The target is a metallopeptidase family protein from Bacillota.

Target sequence: MNNFPSIDEVHDILDEIAQEIPDVFFKELNQGILLLPEHKLHFESRTRDKLYIMGEYRKSITGRQIIMYYGSFERLYKGMSKERLYEKLKDTLLHEFTHHLESLAGEVGLEVKDSKDLRKYRNRLT

Starting nanobody, numbered sequentially along the chain: QVQLVETGGGLVQPGGSLRLSCTASGFSFLFLTMTWYRQAPGKQRELVAVISGKGSSTNYTDSVRGRFTISRDNTKNMVYLQMNSLKPEDTAVYYCNVGGSDSWGQGTQVTVSS

In silico complex, binder last:
Amino acid sequence: MNNFPSIDEVHDILDEIAQEIPDVFFKELNQGILLLPEHKLHFESRTRDKLYIMGEYRKSITGRQIIMYYGSFERLYKGMSKERLYEKLKDTLLHEFTHHLESLAGEVGLEVKDSKDLRKYRNRLT
Amino acid sequence: QVQLVETGGGLVQPGGSLRLSCTASGFSFLFLTMTWYRQAPGKQRELVAVISGKGSSTNYTDSVRGRFTISRDNTKNMVYLQMNSLKPEDTAVYYCNVGGSDSWGQGTQVTVSS
């Protein structure tokens, strides 16, 4: 019975997704994409109505990183087909890349045009 | 935890070439920026080359530009430093590093001497 892919299988799926993302999106993402085995609950999560955090974008003095929570995907999407899970992982990863690009735009004074062009590109990948 | 193993160092004559390899392991990490550093005796560790997570962007310290080439193979989690036209000034222990982490391998010695 295959209820959900292993963390190694999800790692391979994320690798496949990220290979399709243009290199420019990885600018200054020095700490890469981290796949954590744990789940994470939103601060406002309730016992009967759990609200999972699927991914995060982190900026610190040591750099920039995208985090994906394997445990959250496992709990929320248990029983989902691999094809459907691929789309959910992609949606979350692209969402975190949007935070990354917005953070870069805020720090280096990127033009509004550049930000809109990146959003158009992101939408084309979906 | 990222684990780093550097190989490929050795003794070589001036003008010679070496290819350094770095294996990075850490099943939880994808597309980290990778960096080569070097440290000569009595000196601080200095940056040599940087490669972006997907390998499309590279940068080099001025003293090695045009002679050294950083590259990576993400399917094997390996990073390479091709060192050509080696000079005695390149003598150092070479280290690879991931994402600015505090984790360091033992490094690999490069000695350029006649």

Everything said here about structure and binding comes from computed models, with no measurements behind it.

The first mutant, F31Y in CDR1, is about as good a predicted binder as the starting nanobody. The binder's Phe31 lies against the target's Asp15, Ala18, Gln19 and Phe26. Tyrosine keeps the ring on Ala18 and Phe26 and hydrogen-bonds to Asp15, but the packing on Gln19 goes. The trade appears even, and the starting design remains the baseline.

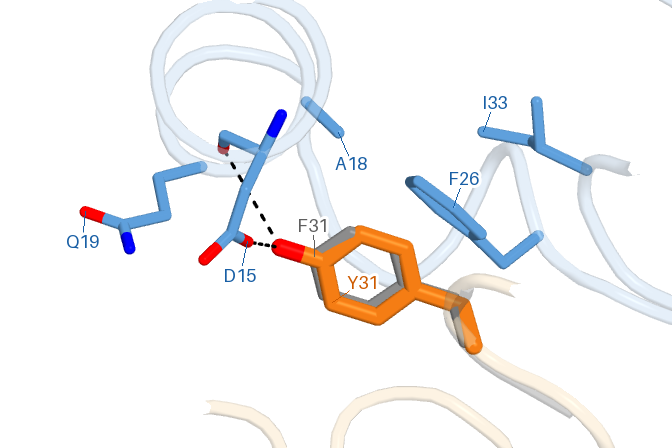
F31Y near the target's Asp15, Ala18, Gln19 and Phe26, with the old side chain in gray, the new one in orange and target residues in blue. In every panel, a dashed line is a polar contact in that particular model; a bond that most other predictions lack is treated as absent in the text.

Combining L30I, L32F and T33D in CDR1 also leaves predicted binding about level. Isoleucine takes over leucine's place against the target's His11, Leu14, Asp15 and Ile33, while Phe32 still touches the target's Gln31. Positions 30 and 33 keep their backbone hydrogen bonds to the target's Ile33 and Asn30, which may explain the tolerance. The baseline stays.

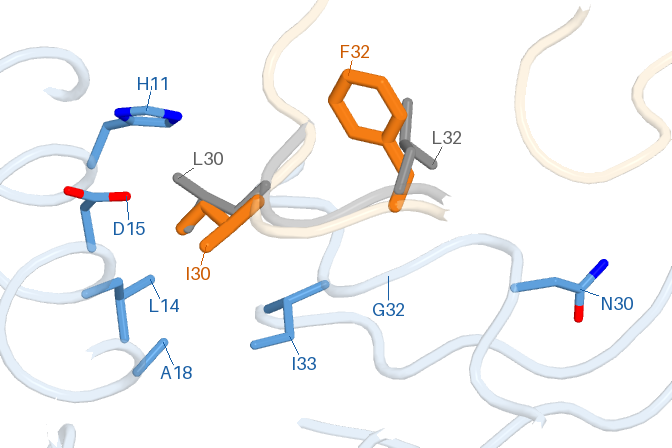
L30I and L32F beside the target's His11, Leu14, Asn30 and Ile33.

With S28D, L30Y and F31Y, the nanobody is a far poorer predicted binder. No reliable pose emerges, so there are no new contacts to read. F31Y was harmless alone, which casts suspicion on the other two. Asp28 replaces a serine that bonded to the backbone of the target's Leu35, and Tyr30 puts a bulky ring where leucine fitted.

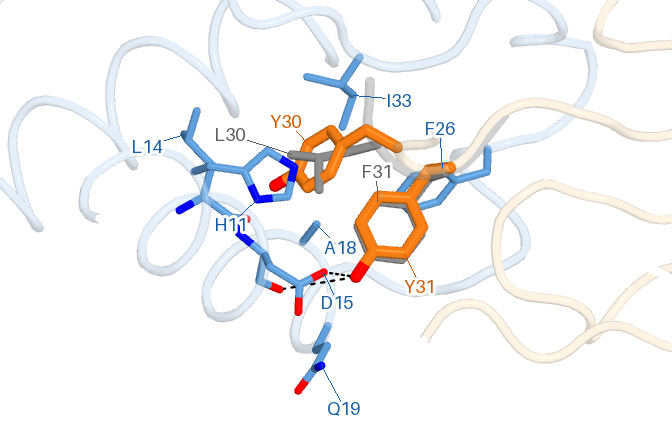
L30Y and F31Y with the target's His11, Leu14, Asp15 and Phe26.

The CDR1 pair F29V and T33V makes a poorer predicted binder, again without a dependable pose. In the baseline, Phe29 rests on the target's Leu34 and Thr33 on its Asn30. Valine shortens the first side chain and strips the hydroxyl from the second, and either loss could matter.

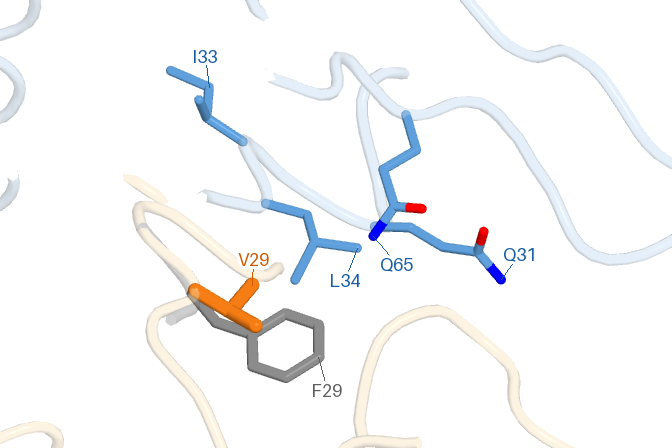
F29V near the target's Gln31, Ile33 and Leu34.

S101R, in CDR3, gives a poorer predicted binder too. Ser101 had no consistent contact with the target, and the arginine version cannot be placed with confidence, so the contacts offer no explanation.

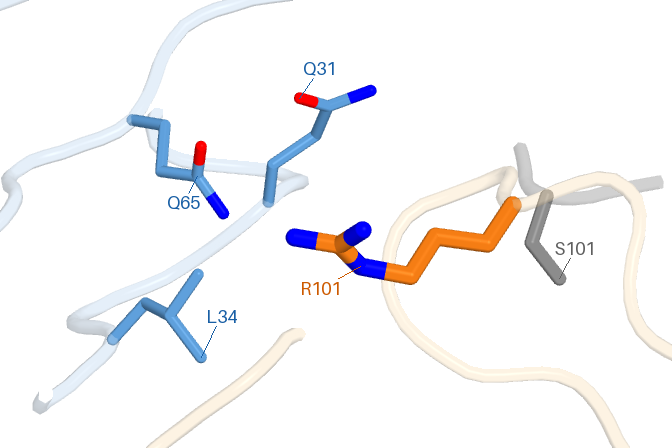
S101R with the target's Gln31, Leu34 and Gln65.

Put F31Y, L32P and S101R together, and the result is a far better predicted binder. Tyr31 again bonds to the target's Asp15. Pro32 only grazes the target's Asn30, Gln31 and Gly32, where leucine had packed on Gln31, and Arg101 just brushes Gln31. Such light contacts hardly explain the gain.

Since neither F31Y nor S101R helped alone, one inference is that proline, which restricts the backbone, holds CDR1 in a useful shape. The mutations may also depend on one another. All three enter the baseline.

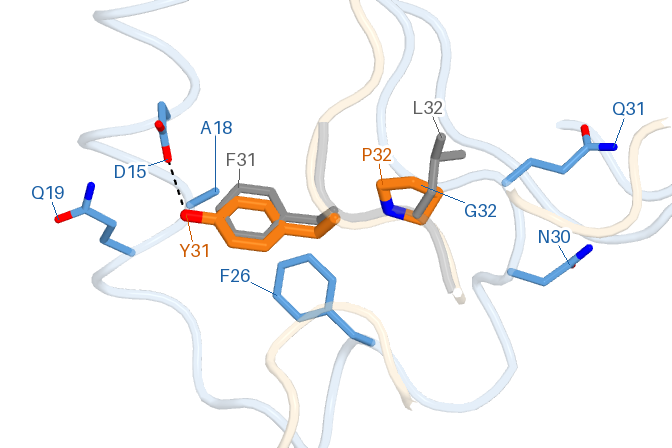
F31Y and L32P alongside the target's Asp15, Ala18, Phe26 and Gln31.

Adding S28Y and P32S produces a better predicted binder. Ser28 touched only the target's Leu35. Tyrosine keeps the backbone hydrogen bond there and reaches across to a target helix, covering Ile7, Asp8 and His11 and hydrogen-bonding to Asp8. A ring with a polar tip suits this mix of greasy and polar groups. Ser32, meanwhile, bonds to the backbone of the target's Gln31. Both mutations carry forward.

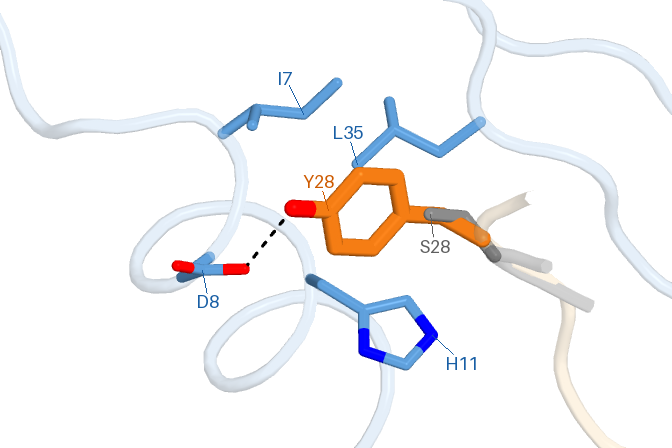
S28Y among the target's Ile7, Asp8, His11 and Leu35.

The mutant carrying Y28K, Y31F and R101V is a much poorer predicted binder. Lys28 forms a salt bridge with the target's Asp8 but gives up packing on Ile7 and Leu35. Phe31 cannot hydrogen-bond to the target's Asp15, and Val101 loses arginine's bond to the backbone of the target's Gln31. One new charge pair apparently cannot cover these combined losses.

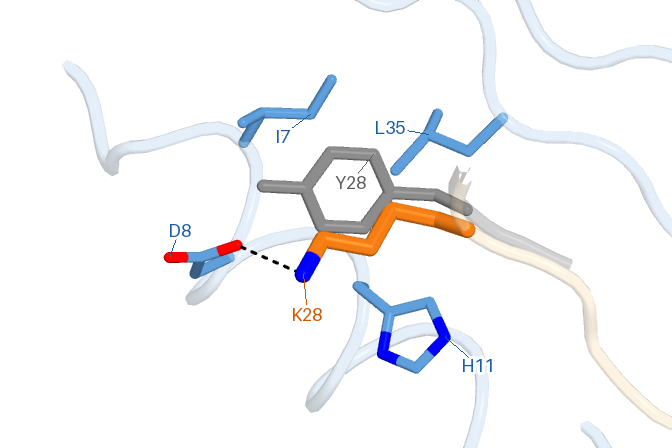
Y28K facing the target's Ile7, Asp8, His11 and Leu35.

Y28W, Y31I and G100R likewise yield a far poorer predicted binder, with no trustworthy pose. The mutations remove both tyrosine hydroxyls that could bond to the target's Asp8 and Asp15. They also put a long charged side chain on a CDR3 glycine that skimmed the target's Gln31 and Thr62. Lost bonds and crowding are both plausible causes.

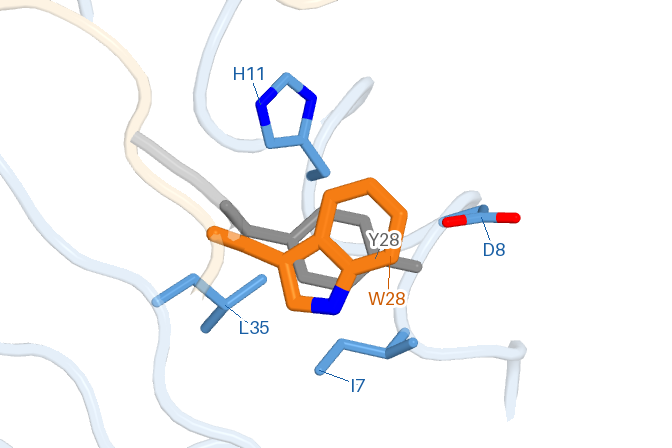
Y28W with the target's Ile7, Asp8, His11 and Leu35.

Changing CDR2 and CDR3 with S56A, G100P and R101Q makes a much poorer predicted binder. Ala56 drops serine's hydrogen bond to the target's Asp23, and Gln101 no longer holds the target's Gln31. Pro100 makes only glancing contact, while the binder's neighboring Gly99 loses its backbone bonds to the target's Asn30 and Gln31. Proline may bend CDR3 out of position, though the three effects cannot be separated.

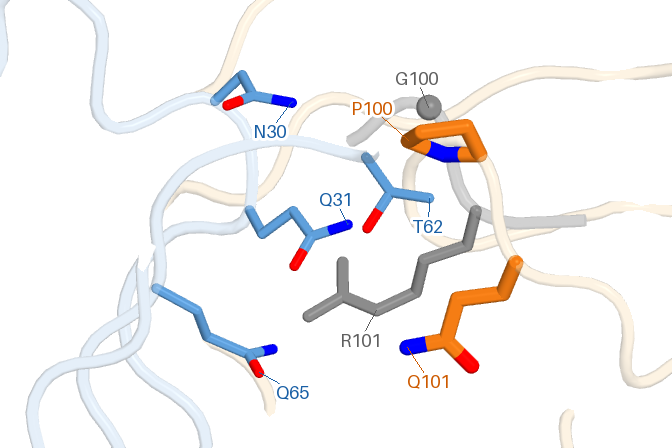
R101Q and G100P near the target's Asn30, Gln31 and Thr62.

A far poorer predicted binder also comes from Y28R, S32L and K54M, and its pose is uncertain. In the baseline, Lys54 of CDR2 forms a salt bridge with the target's Asp23 and bonds to the backbone of Ala18, Gln19 and Ile21. Methionine has a similar length but lacks the charged amine that does this work. That is a likely cost, although the Tyr28 ring and Ser32 hydroxyl disappear at the same time.

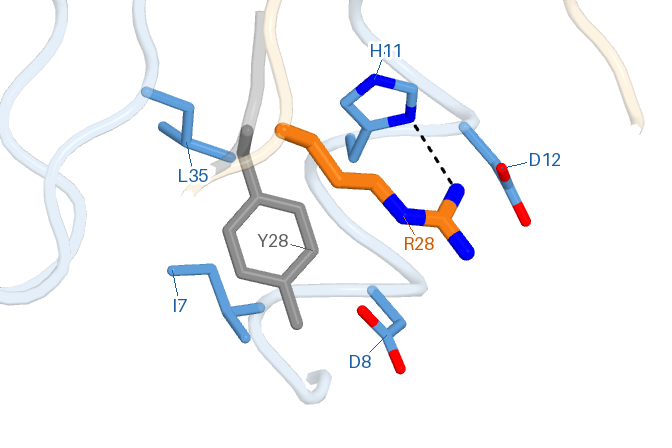
Y28R beside the target's Ile7, Asp8, His11 and Asp12.

On its own, T33I gives a poorer predicted binder. Isoleucine preserves both the backbone bond and the packing with the target's Asn30, and the only loss is a bond from the binder's Lys54 to the backbone of the target's Gln19. That explains little. A small polar residue may simply suit the asparagine better, which would fit the earlier mutants containing Asp33 and Val33.

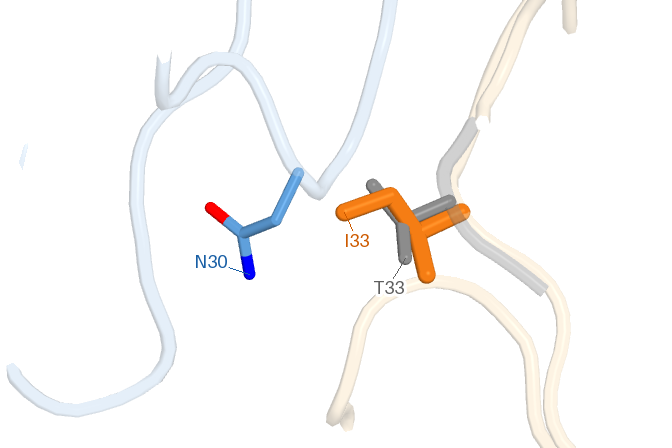
T33I next to the target's Asn30.

With L30F and S56G, the design is again a poorer predicted binder. Phe30 keeps leucine's partners and adds packing on the target's Ile33, but nearby the binder's Phe29 loses a backbone bond to the target's His11. Gly56 gives up the bond to the target's Asp23. The larger ring may nudge CDR1 aside, or the missing serine may be responsible.

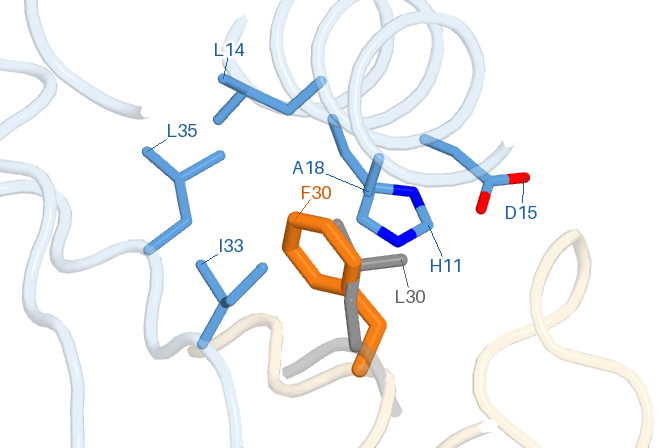
L30F against the target's His11, Leu14, Asp15 and Ile33.

Restoring proline with S32P makes a better predicted binder. Pro32 still packs on the target's Gln31, and the binder's Leu30 regains contact with the target's Ile33. Both Ser32's and Gly99's hydrogen bonds to Gln31 are lost, so loop shape seems to matter more here than those bonds. The result also indicates that S28Y drove the earlier gain when it arrived with P32S. Pro32 joins the baseline.

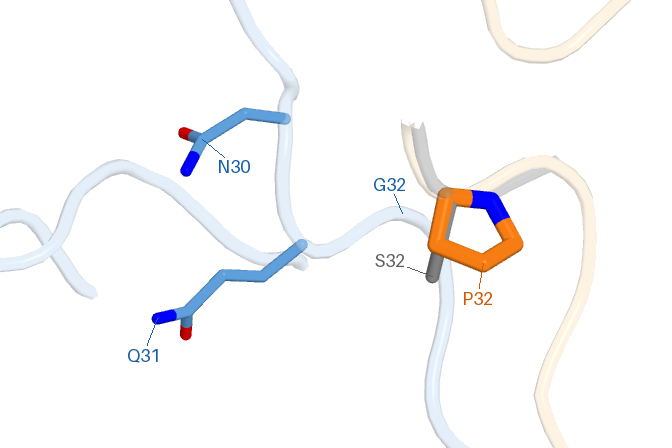
S32P by the target's Asn30, Gln31 and Gly32.

L30Y paired with R101F is a poorer predicted binder. Tyr30 gains a hydrogen bond to the target's His11 and packing on Leu35, and Phe101 settles on the target's Gln31, which arginine only brushed. However, the binder's Phe29 loses its bond to the target's His11, as it did with Phe30, and Tyr31 loses its bond to Asp15. A ring at position 30 may make contacts at its neighbors' expense, though R101F could contribute.

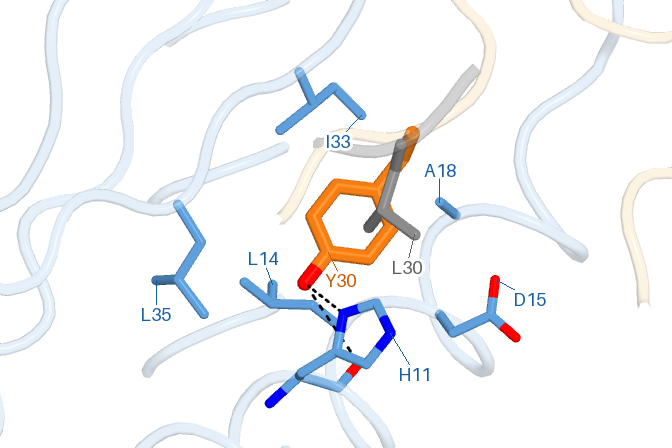
L30Y with the target's His11, Leu14, Ile33 and Leu35.

The single mutation Y28M gives a poorer predicted binder. Methionine touches the same target residues, Ile7, Asp8, His11 and Leu35, and keeps the backbone bond to Leu35. It lacks the hydrogen bond to Asp8, suggesting that tyrosine's hydroxyl, perhaps helped by its rigid ring, adds something beyond filling space.

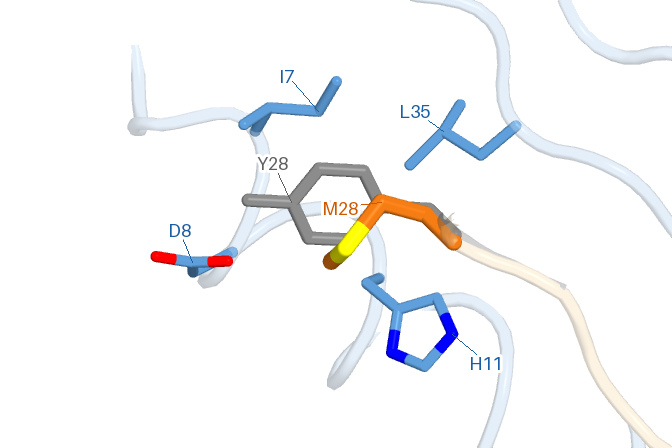
Y28M among the target's Ile7, Asp8, His11 and Leu35.

The best design overall carries S28Y, F31Y, L32P and S101R. It is a far better predicted binder than the starting nanobody, and its interface is modelled with confidence.

Final sequence: QVQLVETGGGLVQPGGSLRLSCTASGFYFLYPTMTWYRQAPGKQRELVAVISGKGSSTNYTDSVRGRFTISRDNTKNMVYLQMNSLKPEDTAVYYCNVGGRDSWGQGTQVTVSS

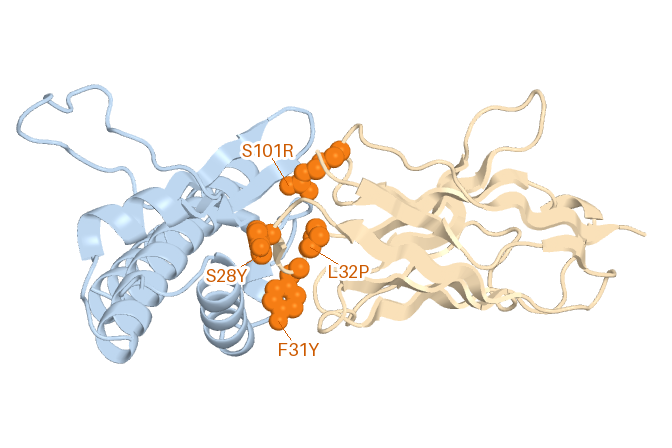
The final complex, with the target in pale blue, the binder in pale orange and side chains that differ from the start as orange spheres.

Against this target, the predictions favor an interface led by CDR1, with backbone bonds from binder positions 28, 30 and 33 to the target's Leu35, Ile33 and Asn30. Position 28 does best with tyrosine, which covers the target's Ile7 and His11 and bonds to Asp8. Position 30 suits a branched aliphatic residue such as leucine, and position 31 an aromatic ring on the target's Ala18 and Phe26. Proline is preferred at 32, and a small polar residue such as threonine at 33.

In CDR2, the models support keeping Lys54 and Ser56 on the target's Asp23, though neither was changed alone. CDR3 contributes a backbone bond from Gly99 to the target's Asn30, while any benefit of Arg101 depends on the rest of the design. The predictions argue against methionine at 28 and isoleucine at 33. On the weaker evidence of combined mutants, they also discourage charged residues at 28, rings at 30 and replacing Gly100.